# Mutational analysis of a nanobody designed against bacteriohemerythrin

The starting design is a 120-residue nanobody (VHH) that lies across a helical face of bacteriohemerythrin from Gammaproteobacteria. All structures and binding outcomes here come from computational prediction, and none has been measured.

Target sequence: MANLIPWSDDYAIGVDEVDQQHKYLFDLINEVLQSNEDEKLKSSLLKLYRYTREHFRAEEALMERAGYPQYEQHKEMHNLLILKLNDSSTETMNNPSRRDALDEFLTSWLVKHILEKDMDIGRFMQENKSASERV

Starting binder sequence: QVQLQESGGGLVQPGGSLRLSCAASGLTFSDYLASWYRQAPGKERELVATTSSFGSLTQYADSVKGRFTISRDNAKNTVSLQMNSLKPEDTAVYYCNLNPLYASSGGNYWGQGTQVTVSS

The two are predicted to dock like this:
């Protein structure tokens, strides 16, 4: 059984819509990590996959509207993460011995993307907000 | 110990076809997404196509959709790119890339590149 990753307010990037989506994404990741039956695992993975796609599209729209300089690089990271999520999910459902690799993917790649790369978006948004407020 | 070797590049006329191949050794091939990137002179390297670890999903750059097909053979540790209806704009060095599915699988690996030139 993999350890849960509880949400912390320290993980917020400072953009309310994104922070709410990240909090729910953590809930979905933890639901997968807690799933110990094939039916529950399958339903949890499907929910996670669908929501991750929706979240990435919303985040990409935000980055585009804000003029985020690393938009194309970040979008490419999202595309690769979606492929990795699909692969690790499908492989685990076909070969239960791969479950530890799925859990490692969720905690080492997906969560880390949120905590590290999405924080760069938050820093950009705050820097531009602060500059406009100095007028 | 990990080695990636591209082959299949060359000179071809517009409208022609080429098939690129990349052979991998020293790793568990099915633990990796396999991709082709390309870099034209004076341009940044760009993603051309990616295939999932067992080939069930593919993604393509818009500029190559319908013309290029990525495939992989996990029994032979190869990933291939069938390039049809080639245009001068496809001229570039093409690189094979293996991107790990899991943190424990190893590093991100690149081939040395193979030249594709589309010219009349």
């Amino acid at each position: 059984m993999a350890n849960l990753i509880p949400w912390s307010d320290d993980y917020a990037i400072g953009v309310d819509e994104v922070d709410q989506q990240h909090k729910y994404l953590f809930d979905l990741i933890n639901e997968v990590l807690q799933s110990n039956e094939d039916e529950k695992l399958k339903s949890s993975l499907l929910k996670l996959y669908r929501y991750t796609r929706e979240h990435f599209r919303a985040e990409e729209a935000l980055m585009e509207r804000a003029g985020y300089p690393q938009y194309e690089q970040h979008k490419e990271m999202h595309n690769l993460l979606i492929l990795k999520l699909n692969d690790s999910s499908t492989e685990t459902m076909n070969n239960p011995s791969r479950r530890d690799a799925l859990d490692e993917f969720l905690t080492s790649w997906l969560v880390k993307h949120i905590l590290e790369k999405d924080m760069d978006i938050g820093r950009f948004m705050q820097e531009n907000k602060s500059a406009s407020e100095r007028v | 110990q990990v080695q990636l070797q591209e082959s299949g590049g060359g000179l071809v006329q517009p409208g022609g076809s080429l098939r690129l191949s990349c052979a991998a050794s020293g790793l568990t091939f099915s633990d990796y997404l396999a991709s082709w990137y390309r870099q034209a002179p004076g341009k940044e390297r760009e993603l051309v196509a990616t295939t999932s670890s067992f080939g069930s999903l593919t993604q393509y750059a818009d500029s190559v959709k319908g013309r290029f097909t990525i495939s992989r053979d996990n029994a032979k540790n190869t990933v291939s790119l069938q390039m049809n209806s080639l245009k001068p704009e496809d001229t570039a060095v093409y690189y094979c890339n293996l991107n790990p599915l899991y943190a424990s699988s190893g590093g991100n690996y690149w081939g040395q590149g193979t030249q594709v030139t589309v010219s009349s």

Residues are numbered sequentially along each chain, without an antibody numbering scheme. Binder framework residues Tyr37 and Leu47 meet target Glu76. In CDR1, Asp31 forms a salt bridge with target Arg98, and Leu33 rests on target Leu83 and Lys84. CDR2 follows the same helix from target Asn79 to Glu91, while CDR3 reaches from target Lys84 to Ala101, Glu104 and Phe105 on another helix. Each mutant is made from, and compared with, the best design so far, called the baseline.

## 1. L33D

Binder Leu33, in CDR1, packs against target Leu83 and Lys84. The L33D mutant's predicted grip on the target is far looser than before, and the starting design remains the baseline. No reliable pose emerges. Although aspartate might pair with a lysine, it probably sacrifices nonpolar packing and places a charge where shedding water is costly.

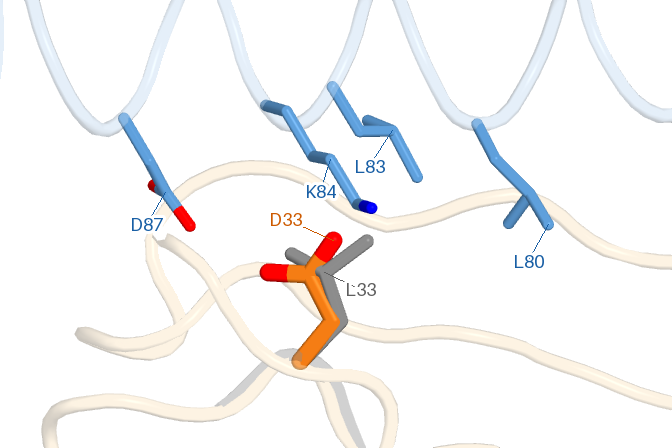
L33D superimposed on the baseline near target Leu83 and Lys84, with the old side chain gray, the new one orange and target residues blue. These views use one predicted model apiece and draw its polar contacts as dashes; the description keeps to bonds found in a majority of the models.

## 2. S52N

Binder Ser52, in CDR2, only grazes target Asp87. Carrying S52N, the binder is predicted to bind far better and becomes the baseline. Asn52 packs against Asp87 and hydrogen-bonds to it, suggesting that the longer amide reaches a carboxylate that serine could not engage. Binder Thr50 also gains contact with target Leu80, and binder Phe54 with target Asp87 and Thr90.

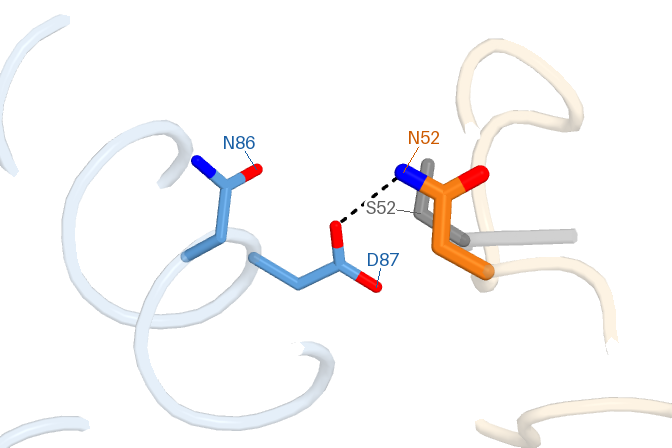
S52N beside target Asn86 and Asp87.

## 3. T50D/S53N

In CDR2, Thr50 lies against target Leu80 and Leu83, while Ser53 hydrogen-bonds to target Asp87 through backbone and side chain. The T50D/S53N mutant's predicted engagement fades sharply, and both mutations are dropped. The binder docks differently: Asp50 touches target Leu46 and forms a salt bridge with target Arg50, while Asn53 bonds to target Asn86. A charge may suit the original leucine patch poorly, but neither mutation is tested alone.

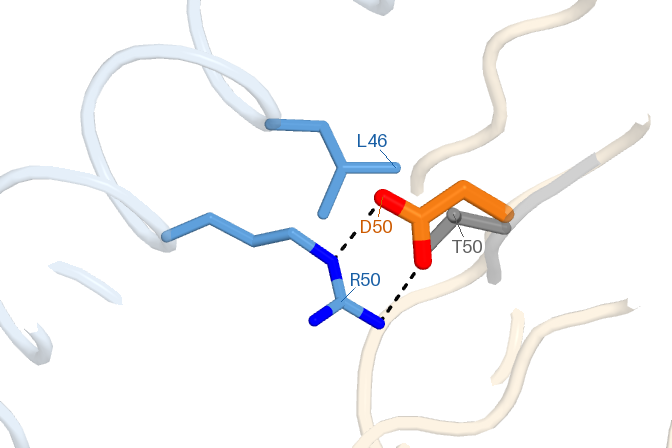
T50D with target Leu46 and Arg50, the two designs superimposed.

## 4. P100Y/L101D

In CDR3, the Pro100 backbone hydrogen-bonds to target Lys84. Leu101 packs against target Lys84 and Asp87, and its backbone bonds to target Trp109. The P100Y/L101D mutant is predicted to bind far more weakly than the baseline and is discarded. It has no dependable pose. Losing proline could loosen the loop, and aspartate could repel Asp87; either might be responsible.

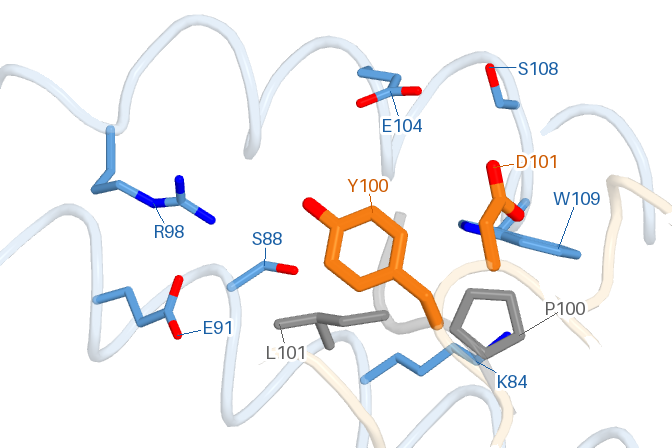
P100Y/L101D overlaid on the baseline, with target Lys84, Ser88 and Trp109.

## 5. F54V/L101I

Phe54, in CDR2, covers target Asp87, Thr90 and Glu91, while binder Leu101 touches target Lys84, Asp87 and Trp109. The F54V/L101I mutant's predicted grip is tighter than before, and it becomes the baseline.

Ile101 preserves the leucine's contacts, whereas Val54 has no lasting contact with the target. Binder Tyr102 gains packing on target Arg98 but loses its bond to Glu91 and its contact with Phe105, and the binder's Ala103 backbone loses a bond to target Glu104. These contacts do not explain the gain, and neither mutation can be credited alone.

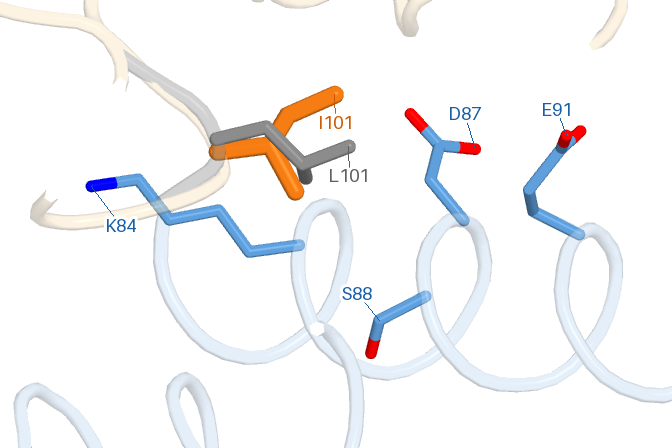
L101I among target Lys84, Asp87, Ser88 and Glu91.

## 6. A103V

Ala103, in CDR3, sits against target Glu104 and Trp109. With A103V, the binder is expected to bind far worse, so alanine stays. The pose shifts, Val103 makes no consistent target contact, and binder Ile101 leaves target Lys84. Valine's branched side chain may fit this site poorly or disturb the loop's conformation.

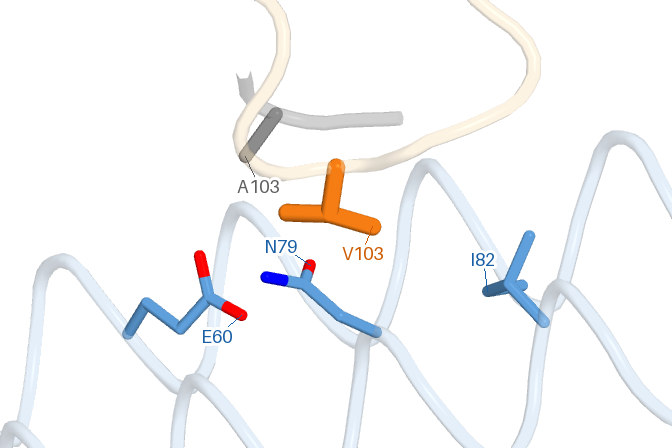
A103V with target Glu60, Asn79 and Ile82, the two designs superimposed.

## 7. L33K

Binder Leu33 now contacts target Leu80, Leu83 and Lys84. The L33K mutant's predicted engagement falls steeply, and the baseline is unchanged. No credible pose is found. Lysine could repel Lys84, but since aspartate also fares badly, the likelier common cause is loss of leucine's fit against a largely nonpolar patch.

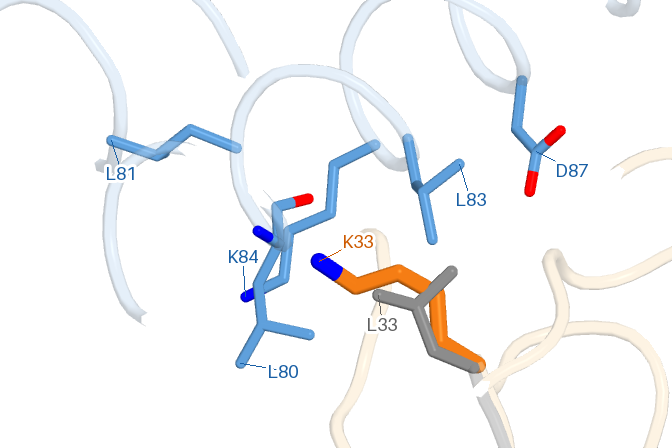
L33K overlaid on the baseline near target Leu80, Leu83 and Lys84.

## 8. N52L

Binder Asn52 packs against target Asp87 and hydrogen-bonds to it. The N52L mutant is predicted to bind far more weakly than the baseline, so asparagine is retained. The complex has no well-defined pose. Leucine is similar in size but cannot donate a side-chain hydrogen bond, which suggests that the benefit of asparagine depends on its polar amide.

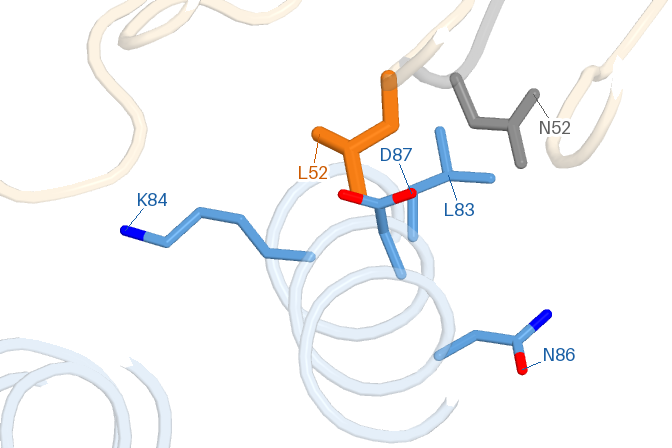
N52L near target Leu83, Asn86 and Asp87.

## 9. P100L

Binder Pro100 rests against target Trp109, besides its backbone bond to target Lys84. The P100L mutant's modelled grip is much looser than before, and the mutation is set aside. Its placement on the target is uncertain. Leucine remains hydrophobic, so proline probably contributes something more particular: a compact ring that restrains CDR3 and fits against tryptophan.

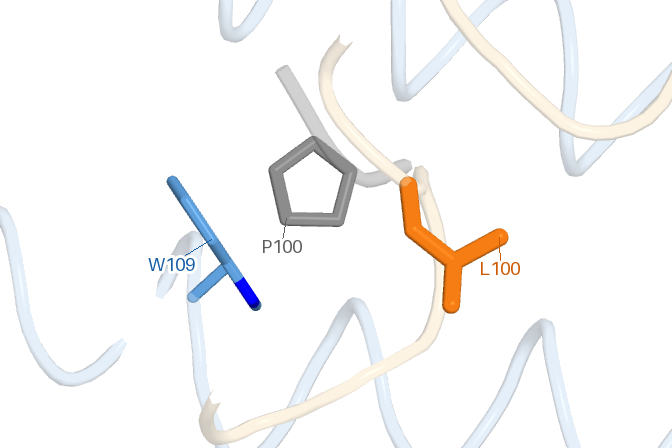
P100L beside target Trp109.

## 10. Y102F

Tyr102, in CDR3, lies against target Ser88, Arg98 and Ala101. Carrying Y102F, the binder is predicted to bind far worse than the baseline, which stands. It adopts another pose, with Phe102 on target Asn79 and Leu83. The missing hydroxyl may have suited the polar surroundings, but Tyr102 has no hydrogen bond to the target in this baseline, so the contacts leave the size of the loss unexplained.

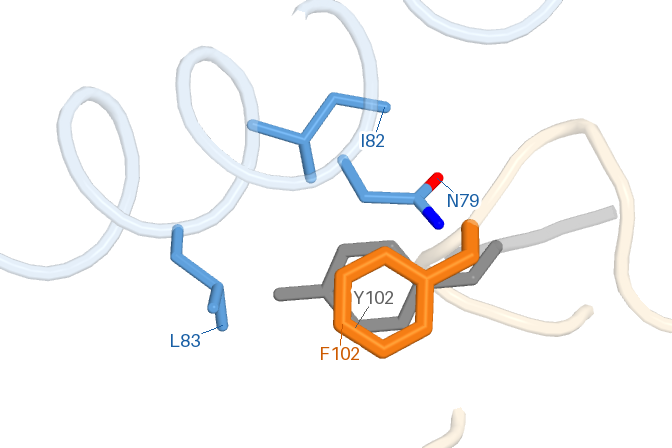
Y102F with target Asn79, Ile82 and Leu83, the two designs superimposed.

## 11. I101Y

Binder Ile101 packs against target Lys84 and Asp87, with a backbone bond to target Trp109. The I101Y mutant's computed engagement weakens greatly, and isoleucine is kept. No trustworthy pose results. Leucine and isoleucine are both accommodated here, so the larger, rigid aromatic ring probably crowds the site.

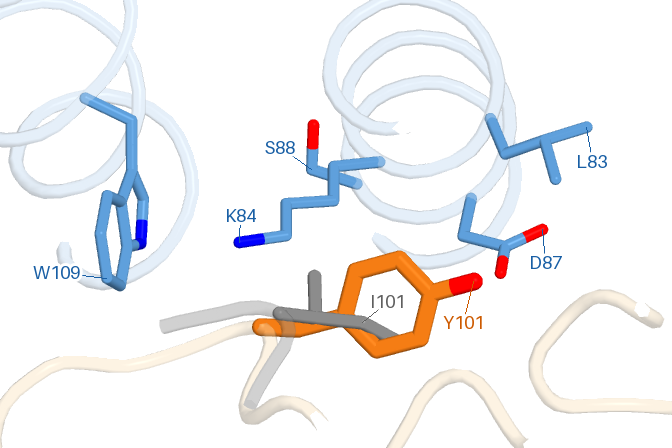
I101Y overlaid on the baseline near target Lys84, Asp87 and Trp109.

## 12. A103P

Binder Ala103 touches target Glu104 and Trp109. The A103P mutant is predicted to bind more strongly and becomes the baseline. Pro103 keeps both contacts and adds target Phe105. Proline rings often pack well against aromatic residues, and this one may also hold the loop in a suitable conformation. The contrast with similarly sized valine points to shape rather than added bulk.

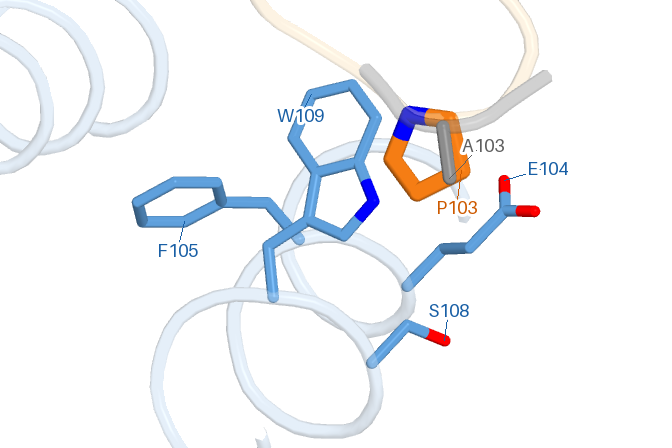
A103P among target Glu104, Phe105, Ser108 and Trp109.

## 13. I101L/Y102R

In CDR3, Ile101 contacts target Lys84 and Asp87, and Tyr102 contacts target Ser88, Arg98 and Ala101. The I101L/Y102R mutant's predicted grip is looser than before, and neither mutation is carried forward.

Leu101 keeps the same packing. Arg102 forms a salt bridge with target Glu91, hydrogen-bonds to Ser88 and the Ala101 backbone, and packs against Ala101 and Glu104. Binder Pro103 gains contact with target Ser108, and the Ser104 backbone bonds to target Glu104. However, Arg102 approaches target Arg98, binder Asp31 approaches target Glu91, and binder Ser53 loses its packing on target Asp87. Repulsion between these like charges may outweigh the new bonds, though the return to leucine could also contribute.

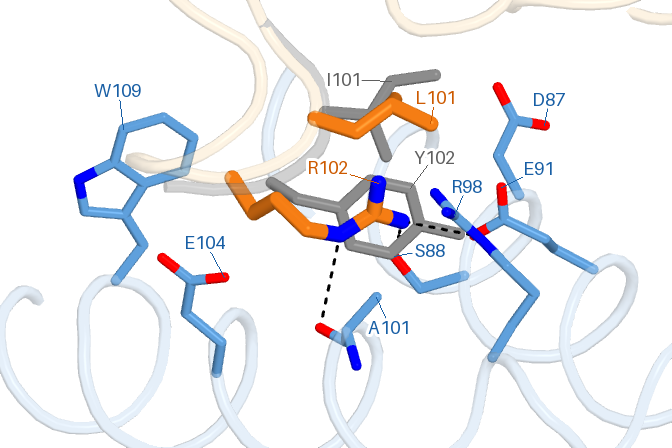
I101L/Y102R near target Asp87, Ser88, Glu91, Arg98 and Glu104.

## 14. N52K/Y102A

Binder Asn52 bonds to target Asp87, while Tyr102 covers target Ser88, Arg98 and Ala101. With N52K/Y102A, the binder is expected to bind far worse, and the baseline holds. No pose can be assigned with confidence. Lysine complements Asp87 in charge but may be too long, and alanine removes most of the tyrosine's packing surface. Their effects cannot be separated.

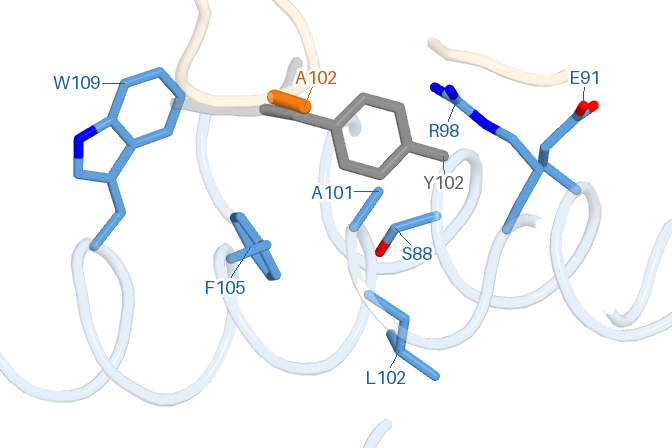
Y102A overlaid on the baseline near target Ser88, Arg98 and Ala101.

## 15. N99D

Asn99, in CDR3, hydrogen-bonds to target Lys84. The N99D mutant's predicted engagement remains about steady, and the baseline keeps asparagine. Asp99 forms a salt bridge with the same lysine. The added attraction may be offset by the cost of drawing a carboxylate out of water, leaving either polar partner adequate.

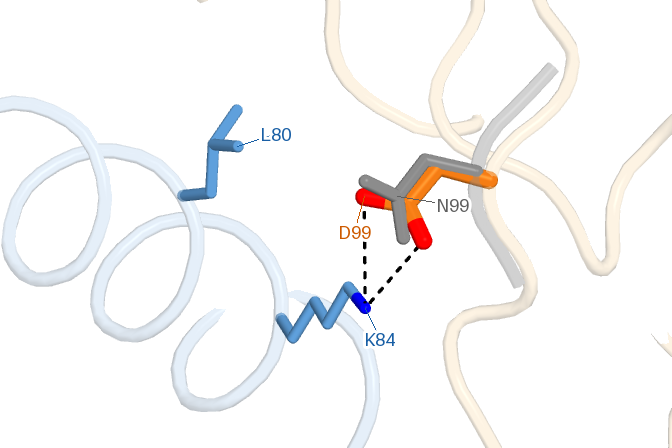
N99D beside target Leu80 and Lys84.

## 16. L33V/L57T

Binder Leu33 packs against target Leu80, Leu83 and Lys84, and Leu57, in CDR2, against target Leu83 and Asn86. The L33V/L57T mutant is predicted to bind far more weakly than the baseline and is not retained. It lacks a reliable pose. Both mutations shorten side chains that meet Leu83, plausibly uncovering it, but this mutant does not show which matters more.

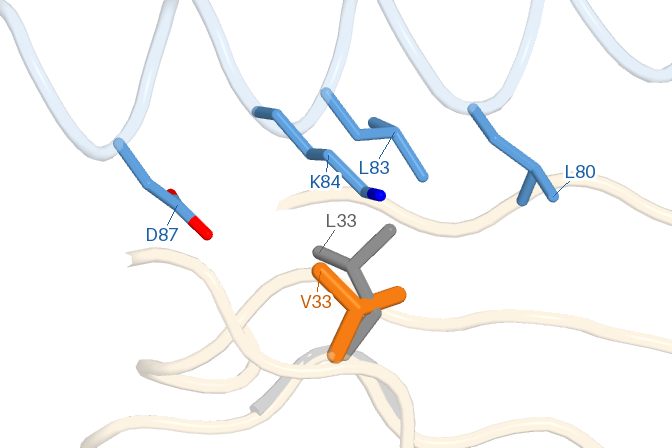
L33V overlaid on the baseline near target Leu80, Leu83 and Lys84.

## 17. S53G

Binder Ser53 packs against target Asp87 and bonds to it through both side chain and backbone. The S53G mutant's predicted grip is essentially no tighter or looser than before, so serine stays. Gly53 retains only the backbone bond. The hydroxyl therefore appears dispensable, perhaps because the backbone and binder Asn52 already provide partners for the carboxylate.

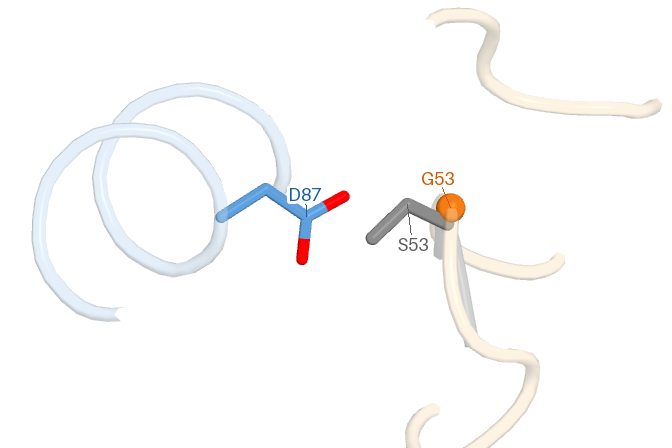
S53G beside target Asp87.

## 18. L33V

Here binder Leu33, which contacts target Leu80, Leu83 and Lys84, is changed alone. Carrying L33V, the binder is predicted to bind far worse, and the baseline is kept. It settles in a different pose, with Val33 against target Tyr49. Hydrophobicity alone seems insufficient, and leucine's reach and shape probably matter. L33V could thus account for the loss in the L33V/L57T mutant, leaving the effect of L57T unknown.

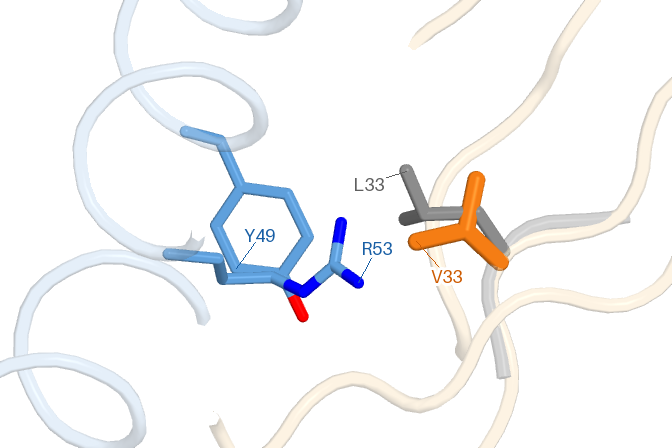
L33V with target Tyr49 and Arg53, the two designs superimposed.

## The final design and the target's preferences

The best design carries S52N/F54V/L101I/A103P. It has a confidently modelled interface and is predicted to bind far better than the starting design.

Final binder sequence: QVQLQESGGGLVQPGGSLRLSCAASGLTFSDYLASWYRQAPGKERELVATTNSVGSLTQYADSVKGRFTISRDNAKNTVSLQMNSLKPEDTAVYYCNLNPIYPSSGGNYWGQGTQVTVSS

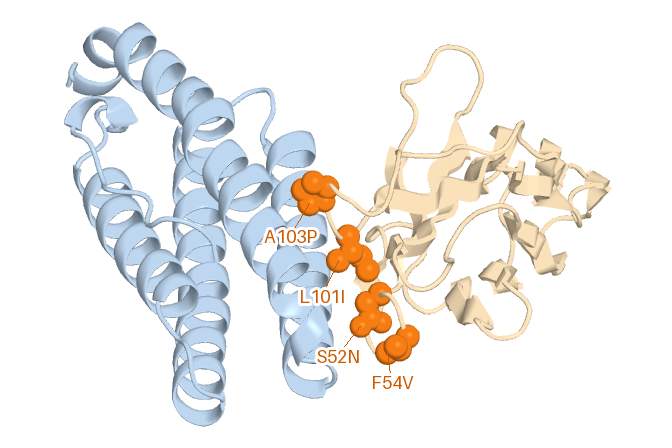
The final complex, with the target pale blue, the binder pale orange and side chains that differ from the start shown as orange spheres.

The predictions favor nonpolar cover for target Leu80 and Leu83, centered on leucine at binder position 33 and flanked by Thr50 and Leu57, although those two are changed only alongside other residues. Target Asp87 is best served by asparagine at binder position 52, supported by the backbone at 53, where serine and glycine are comparable. Target Lys84 accepts either asparagine or aspartate at binder position 99. Binder position 54 needs no large aromatic residue, at least when paired with Ile101.

In CDR3, the predictions favor proline at 100 against target Trp109, an aliphatic residue such as isoleucine at 101, tyrosine at 102 beside target Ser88, Arg98 and Ala101, and proline at 103 against target Phe105 and Trp109. They disfavor a charged or shorter side chain at 33, leucine at 52 or 100, tyrosine at 101, phenylalanine at 102 and valine at 103. No mutant that introduces a charge improves predicted binding, even when a salt bridge forms. On this surface, the predictions favor closely fitted packing and a well-placed neutral hydrogen-bond donor.